Engineer: A glutamate sits just past the end of a strand in our target, an HTH marR-type domain-containing protein from Actinomycetes.

The target sequence is: MFGSARRAVLRLPGGVRFHTLFAAKRTAAGRGGRAQGKGARMPGRRSTVEAGDGLVAGLYRAATAVRQHLENTALRAAGLTWTSFGVLRVLLDGGQLESRHVAAAAGIAKGTLTGVVRTLEARGLLARIEHPDDGRLLLLALTGDGVELMRGLVPRFAAEEAFVSAGLSDAECGLVAAGLQQMVRQVQTCGEQRRLELLAGAPPARRRSGRRPGA

The starting binder, a nanobody, is: QVQLVESGGGSVQAGGSLRLSCAASGSFSKINEMGWYRQAPGKQRELVAAIYNAGYTKYADFVKGRFTISRDNAKNTVYLQMNSLKPEDTAVYYCKADVLRRRPGLTLKDYWGQGTQVTVSS

Structure prediction before any mutation:
């Protein structure tokens, strides 16, 4: 017996991974012929929570509405929430993972993951992997029932992802996705430094860096 | 607690066929997945094919429809039908079973067979 024998990474046949379908094909949908209001006023650079005032408020509204739609249309019949689906999706893509990595990838707290795991275990959708040399069971993996559920659910979820973006072209979806990723990177890489600067009385940033990472 | 007994390996000419068998025995509550891995000299062990208790199958990309995994639940036995064999399929083939255990929580434990040699001559 090999002491470092690996568990199989769970992959769909043909190497297909569950991930984004943001570039789903759409027929060209004509926008309505409303010509009124052409003097569109670009919102100022206000960062507020008021509806429709700017990028950040719009992002927050879109995330809330999209999550609720996807839960109601794709997830509820499977008995899943956004969070529990996210945990299963992380394991579908990553195979067997440590609990801390699952929590980080799903964007949830360790305590939240503990409750979600217990619920999914009770349904028989995931299991903990026994470590031969470590009494702590720190790895999680989908069961066969979990894989079966997700294989049926992923296409339905993808269809509703396409629905929520149907008013956008493929190019617009790409730009939105890239912009969202850049905002996440800014916060994740520079956010703590910025927080410390503000605690020390540094002024708010006046202009963005001229540097942009490659795609 | 679980023993895996492989059979069906051997030597064959390129283009030929072999059928591997793996029977699971011992004390266990439920097998979650059974499958086949292979390891050629100097290479890492890699998945060939696996089948879940619910009947879903997965295959490595290199299989390309040449191999078929199946099972007999009554015998706790998995089979790998290997057709159109190529010299690059030469390896030790290992059976693996993941067993579900109902403890506080649901856990998986891996068991491995001893391996069976498959040799494909050009």
């Amino acid at each position: 017996m090999f002491g470092s024998a690996r568990r199989a990474v769970l992959r769909l046949p043909g190497g297909v991974r569950f991930h984004t379908l943001f570039a789903a094909k759409r027929t060209a949908a004509g926008r309505g012929g409303r010509a009124q209001g052409k003097g569109a006023r670009m919102p100022g650079r206000r960062s507020t929570v008021e509806a429709g005032d700017g990028l950040v408020a719009g992002l927050y509204r879109a995330a809330t509405a999209v999550r609720q739609h996807l839960e109601n249309t794709a997830l509820r019949a499977a008995g899943l929430t956004w969070t529990s689906f996210g945990v299963l999706r992380v394991l579908l893509d990553g195979g067997q993972l440590e609990s801390r990595h699952v929590a980080a990838a799903a964007g949830i707290a360790k305590g939240t993951l503990t409750g979600v795991v217990r619920t999914l275990e009770a349904r028989g959708l995931l299991a903990r992997i026994e470590h031969p040399d470590d009494g702590r069971l720190l790895l999680l993996a989908l069961t066969g029932d979990g894989v079966e559920l997700m294989r049926g659910l992923v296409p339905r979820f993808a269809a509703e992802e396409a629905f929520v973006s149907a008013g956008l072209s493929d190019a617009e979806c790409g730009l939105v996705a890239a912009g969202l990723q850049q905002m996440v990177r800014q916060v994740q890489t520079c956010g703590e430094q910025r927080r410390l600067e503000l605690l020390a009385g540094a002024p708010p940033a006046r202009r963005r860096s001229g540097r942009r990472p490659g795609a | 607690q679980v023993q895996l007994v492989e059979s069906g390996g051997g030597s064959v000419q390129a283009g030929g066929s072999l059928r591997l068998s793996c029977a699971a025995s011992g004390s266990f509550s439920k097998i979650n997945e059974m499958g086949w891995y292979r390891q050629a000299p100097g290479k890492q062990r890699e998945l060939v094919a696996a089948i879940y208790n619910a009947g879903y199958t997965k295959y490595a990309d290199f299989v390309k429809g040449r191999f078929t995994i199946s099972r007999d639940n009554a015998k706790n036995t998995v089979y790998l039908q290997m057709n159109s064999l190529k010299p690059e399929d030469t390896a030790v083939y290992y059976c693996k079973a993941d067993v579900l255990r109902r403890r506080p929580g649901l856990t998986l434990k891996d068991y491995w067979g001893q391996g069976t040699q498959v040799t494909v001559s050009s």

Analyst: That glutamate is E130, numbering each chain sequentially. All structures and binding effects here come from a prediction model, not a laboratory test.

Engineer: The first trial is D98R in CDR3. The starting design has no reliable placement, so the aspartate's contacts are unknown. Would the variant be preferred?

Analyst: Yes, it is predicted to bind far better and becomes the running best. The arginine hydrogen-bonds to target Q96 and rests against I129. Its longer reach and hydrogen-bond donors probably help settle the binder.

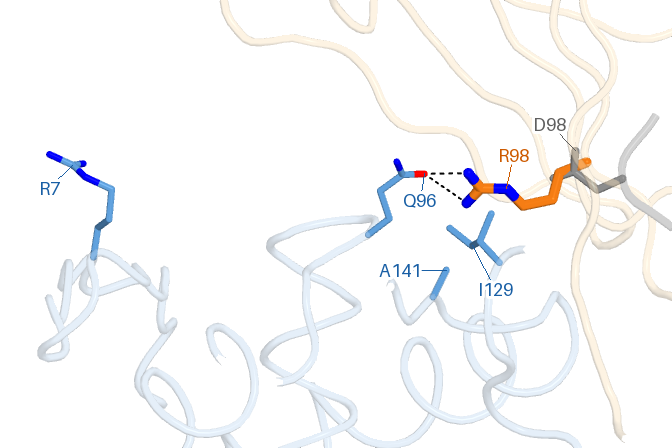
D98R, with the old side chain gray, the new one orange, and target R7, Q96, I129 and A141 blue. These views use one predicted model apiece and draw its polar contacts as dashes; only those that persist from model to model count as bonds in the text.

Engineer: Binder D110, in CDR3, only grazes target Q96 and I129. Following D110Y, how does the binder compare?

Analyst: Predicted binding is far worse, with no dependable pose. The aspartate's faint contacts don't explain so large a loss.

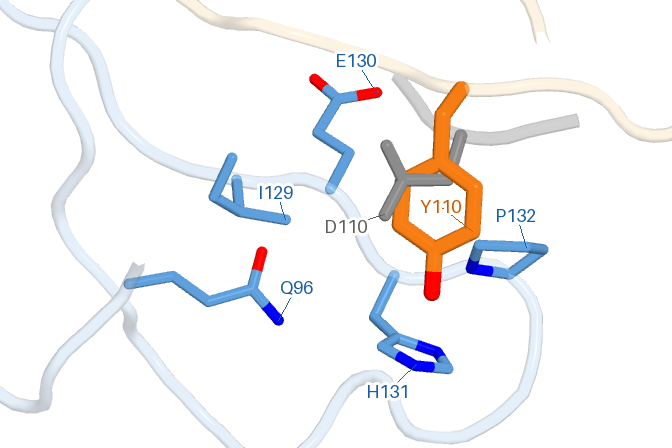
D110Y beside target Q96, I129, E130, H131 and P132.

Engineer: Binder N32, in CDR1, lies against target T143 and hydrogen-bonds to the G144 backbone. Is N32L likely to gain or lose affinity?

Analyst: It is expected to lose a great deal, and its placement becomes uncertain. Leucine's side chain cannot make that hydrogen bond, which may be why.

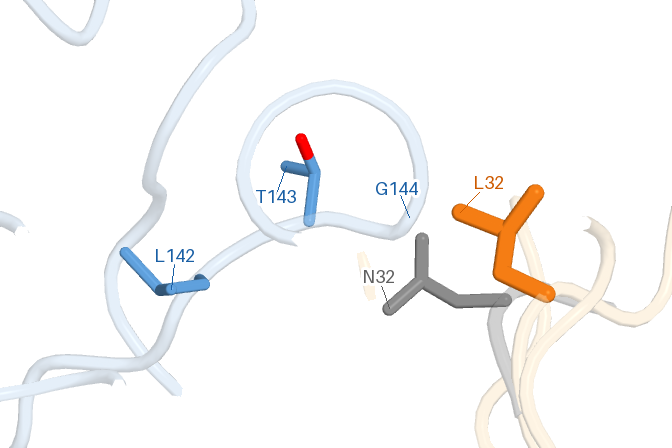
N32L laid onto the earlier design's pose, with target L142, T143 and G144.

Engineer: Does D110L, replacing the aspartate that brushes target Q96 and I129, favour binding or disfavour it?

Analyst: The prediction strongly disfavours it, and no clear pose emerges. Both replacements remove a charge and add bulk, so the aspartate may support the binder's loop shape, though its target contacts cannot show that.

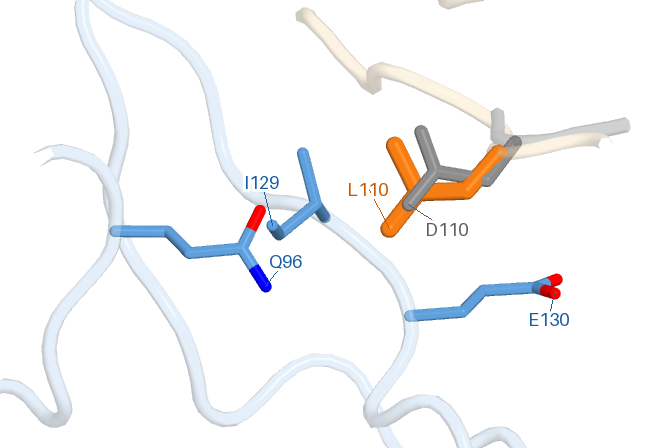
D110L beside target Q96, I129 and E130.

Engineer: Binder L108, in CDR3, nestles against target A127, I129 and A141, and pairs backbone to backbone with R128 and E130. Would L108K be preferred?

Analyst: No, the running best is predicted to bind far better. The variant has no settled placement, plausibly because burying a charge on this nonpolar patch is costly.

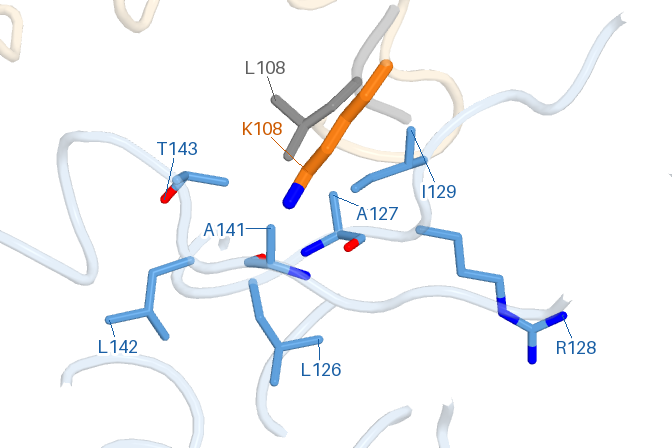
L108K laid onto the earlier design's pose, near target A127, I129 and A141.

Engineer: N32D changes the asparagine touching target T143 and G144. How does that compare?

Analyst: It binds better in the prediction, so the running best is now D98R+N32D. The aspartate keeps both contacts. Binder L106 gains a backbone hydrogen bond with target R128, while binder K58 loses its bond to the target's L92 backbone and binder L108 leaves target A141. Target G144 begins a helix, where exposed backbone amides probably welcome a negative charge.

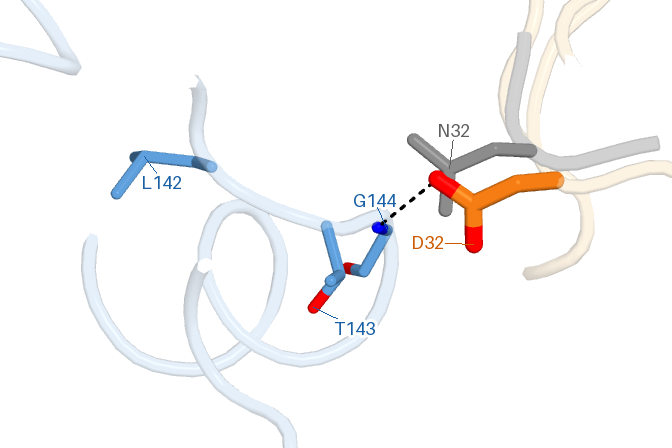
N32D beside target L142, T143 and G144.

Engineer: Binder K58, in CDR2, now has no lasting target contact. Should K58D gain or lose affinity?

Analyst: It is expected to lose affinity. The aspartate forms a salt bridge with target R151, but the binder shifts, and its R101 and T107 lose their bonds to target E130. The new bridge seems a poor trade.

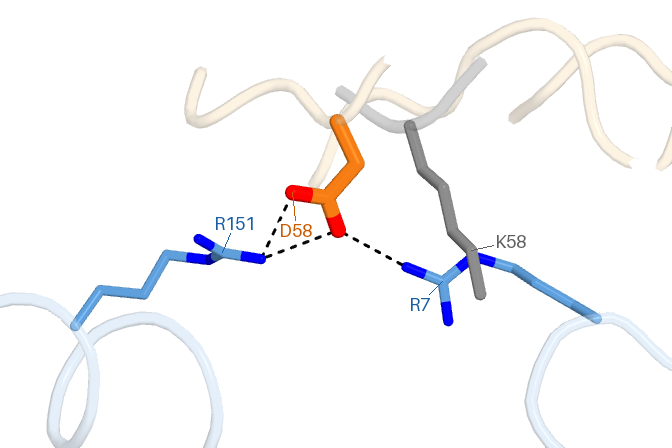
K58D with target R7 and R151.

Engineer: Binder K109, in CDR3, leans on target E130. Does K109R favour binding?

Analyst: Predicted binding is about the same, so lysine stays. Arginine keeps the contact and adds a salt bridge with E130, but perhaps lysine's charge already supplies similar attraction.

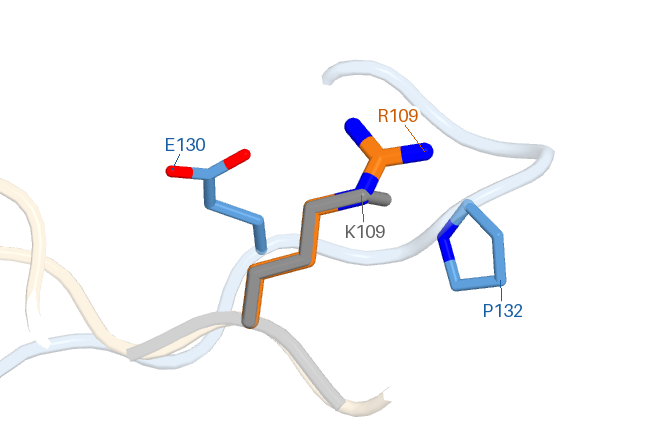
K109R beside target E130 and P132.

Engineer: Would D32H, replacing the aspartate against target T143 and G144, be preferred over the running best?

Analyst: No, its modelled binding is far worse. Histidine still hydrogen-bonds to the G144 backbone, but sits against G144 instead of T143. Binder L108 regains target A141, while binder L106 loses its backbone bond to target R128. The hydrogen bond alone seems insufficient, and the ring may be too bulky here.

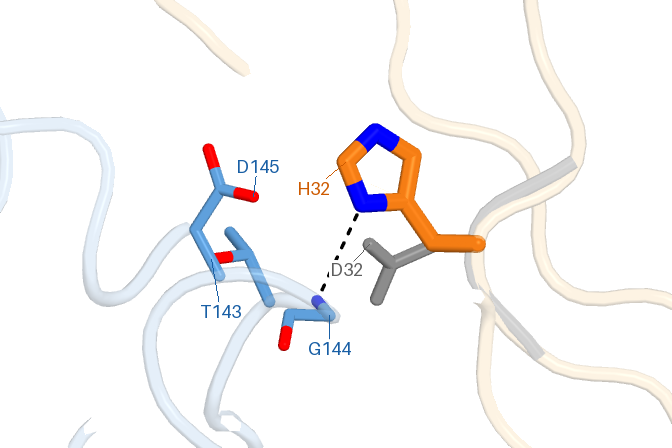
D32H with the old binder laid onto the new pose, near target T143, G144 and D145.

Engineer: Binder P104, in CDR3, makes no consistent target contact. How does the binder fare following P104G?

Analyst: It is predicted to bind comparably, and proline stays. Glycine makes no consistent contact either, although binder R103 gains a salt bridge with target E130. Proline's rigidity appears dispensable here.

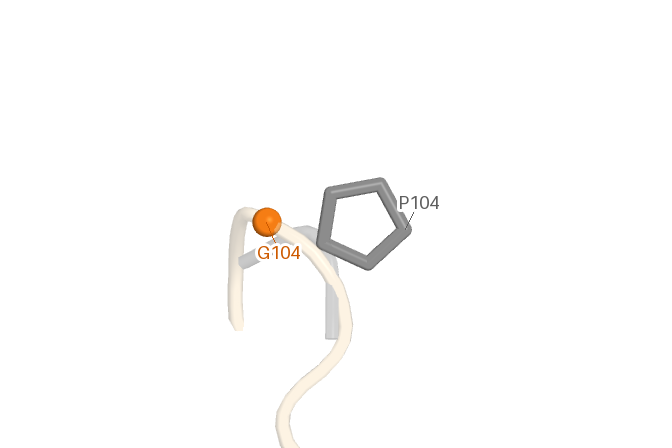
P104G, with no target residue close enough to draw.

Engineer: Binder L106, in CDR3, covers target E121, G124 and A127, and shares a backbone hydrogen bond with R128. Is L106G likely to gain or lose affinity?

Analyst: A loss is predicted. Glycine only skims target A127 and R128, and binder R101 and T107 lose their bonds to target E130. The leucine probably steadies this stretch of loop, whereas glycine removes packing and adds flexibility.

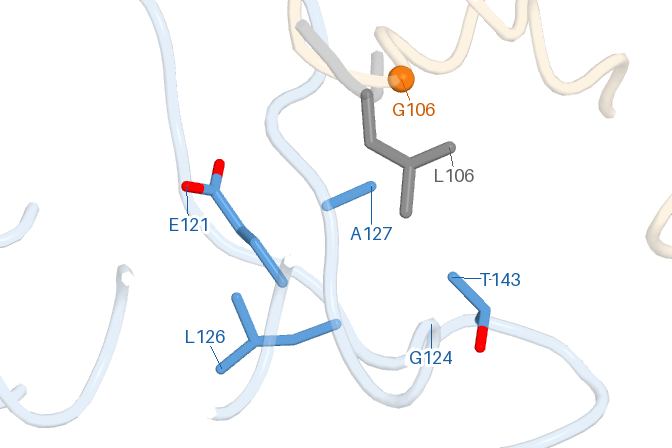
L106G near target E121, G124, L126, A127 and T143.

Engineer: Binder I31, in CDR1, has no regular partner on the target. Does I31V favour binding or disfavour it?

Analyst: Neither, the prediction suggests, so isoleucine stays. Valine also finds no partner, so the missing carbon probably matters little.

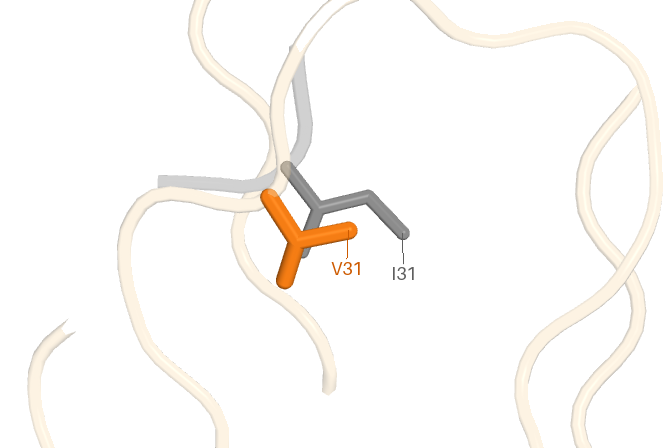
I31V, with no target residue near enough to show.

Engineer: Binder L108 still rests on target A127 and I129, with backbone bonds to R128 and E130. Would L108F be preferred?

Analyst: No, the running best is predicted to bind better. Phenylalanine keeps those contacts and reaches target A141, L142 and T143, which binder L100 now touches too. However, binder T107 loses its hold on target E130, and binder R101 no longer lies against it. The larger ring may gain packing by displacing its neighbours.

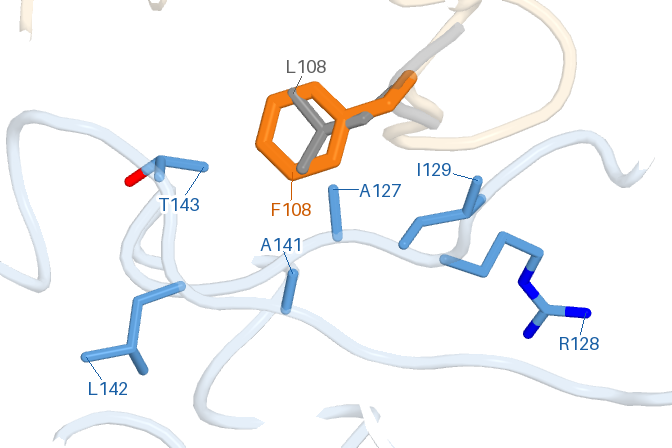
L108F among target A127, R128, I129, A141, L142 and T143.

Engineer: L108Q replaces that same leucine on target A127 and I129. How does it compare?

Analyst: Computed binding is far worse. Glutamine retains the packing and backbone pairing and hydrogen-bonds to the target's L142 backbone. The pose moves, and binder A54 meets target E148. As with lysine, a polar group seems ill suited to this patch, despite the added contacts.

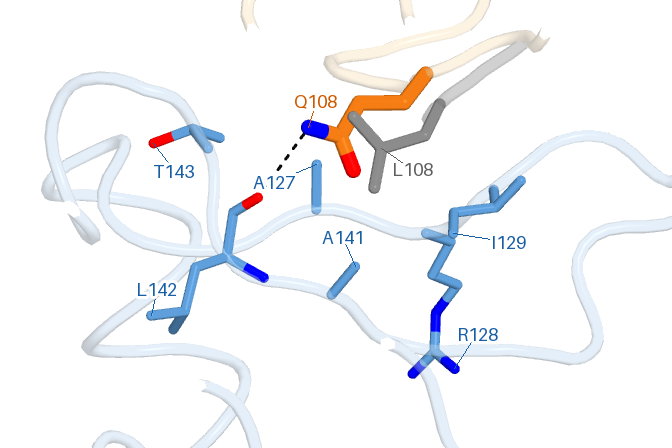
L108Q with the old binder laid onto the new pose, near target A127, I129 and L142.

Engineer: Binder R98 hydrogen-bonds to target Q96. Should the reversal R98D gain or lose affinity?

Analyst: A large loss is expected. Aspartate finds no stable contact and the binder moves, though its Y56 gains a hydrogen bond to target R151. Arginine's reach appears to matter even with binder D32 present.

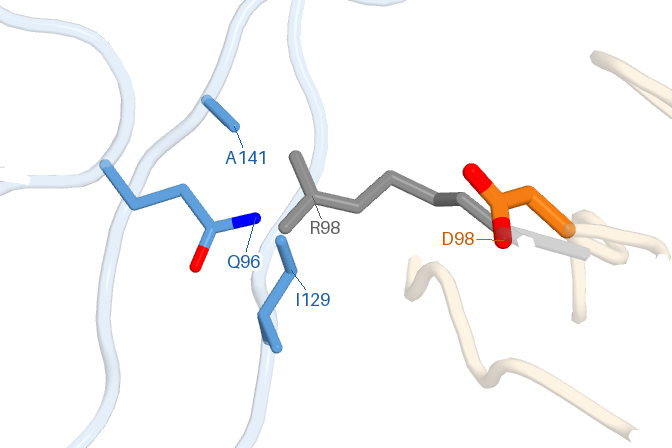
R98D near target Q96, I129 and A141.

Engineer: Binder T107, in CDR3, touches and hydrogen-bonds to target E130. Does T107R favour binding or disfavour it?

Analyst: Neither, by the prediction, so threonine stays. Arginine lies against target R128 and L138, and binder Y56 gains a hydrogen bond to target R151. Meanwhile, target E130 loses its contacts with binder R101 and its backbone bond with binder L108. The gains and losses may cancel.

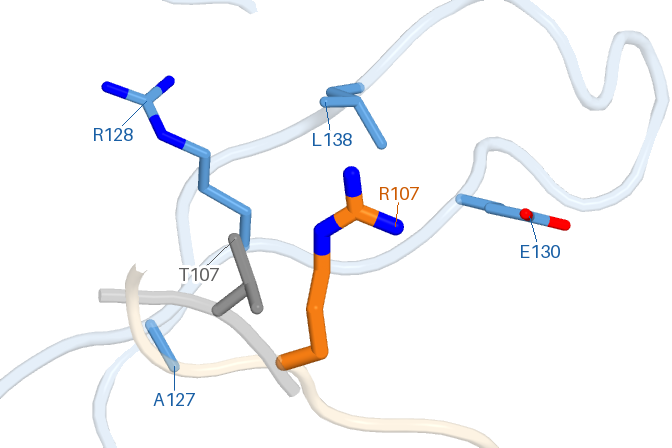
T107R with target A127, R128, E130 and L138.

Engineer: Which design is best overall?

Analyst: D98R+N32D, which is predicted to bind far better than the start, with moderate confidence in its interface.

Its sequence is: QVQLVESGGGSVQAGGSLRLSCAASGSFSKIDEMGWYRQAPGKQRELVAAIYNAGYTKYADFVKGRFTISRDNAKNTVYLQMNSLKPEDTAVYYCKARVLRRRPGLTLKDYWGQGTQVTVSS

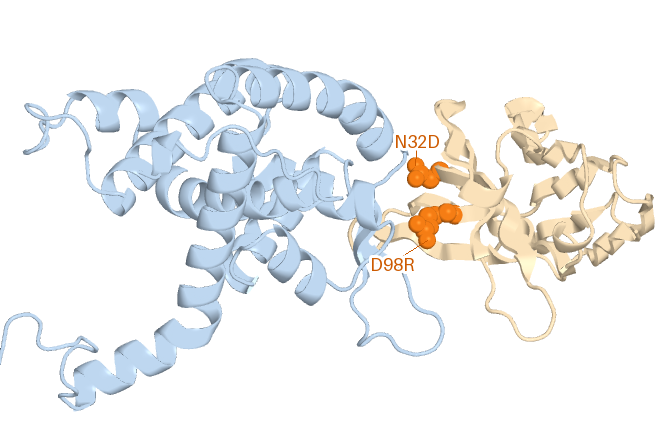
The whole final complex, with the target pale blue, the binder pale orange and the D98R+N32D side chains as orange spheres.

Engineer: What does this target want from a binder?

Analyst: The predictions favour a CDR3 that pairs its backbone with target R128 and E130, with leucines at binder positions 106 and 108 covering the adjacent surface. They favour arginine at binder 98, reaching target Q96, and a small polar residue at binder 32, preferably aspartate, at the start of the target helix. Binder R101, T107 and K109 surround target E130. Binder Y52 meets target V147, and binder Y56 meets target E148 and R151, though no edit tests these tyrosines.

The predictions also favour keeping binder D110 and avoiding polar or aromatic replacements at 108, glycine at 106, leucine or histidine at 32, and aspartate at 58 or 98. Binder positions 31, 104, 107 and 109 tolerate the edits tried, and an extra salt bridge or hydrogen bond does not by itself ensure better predicted binding.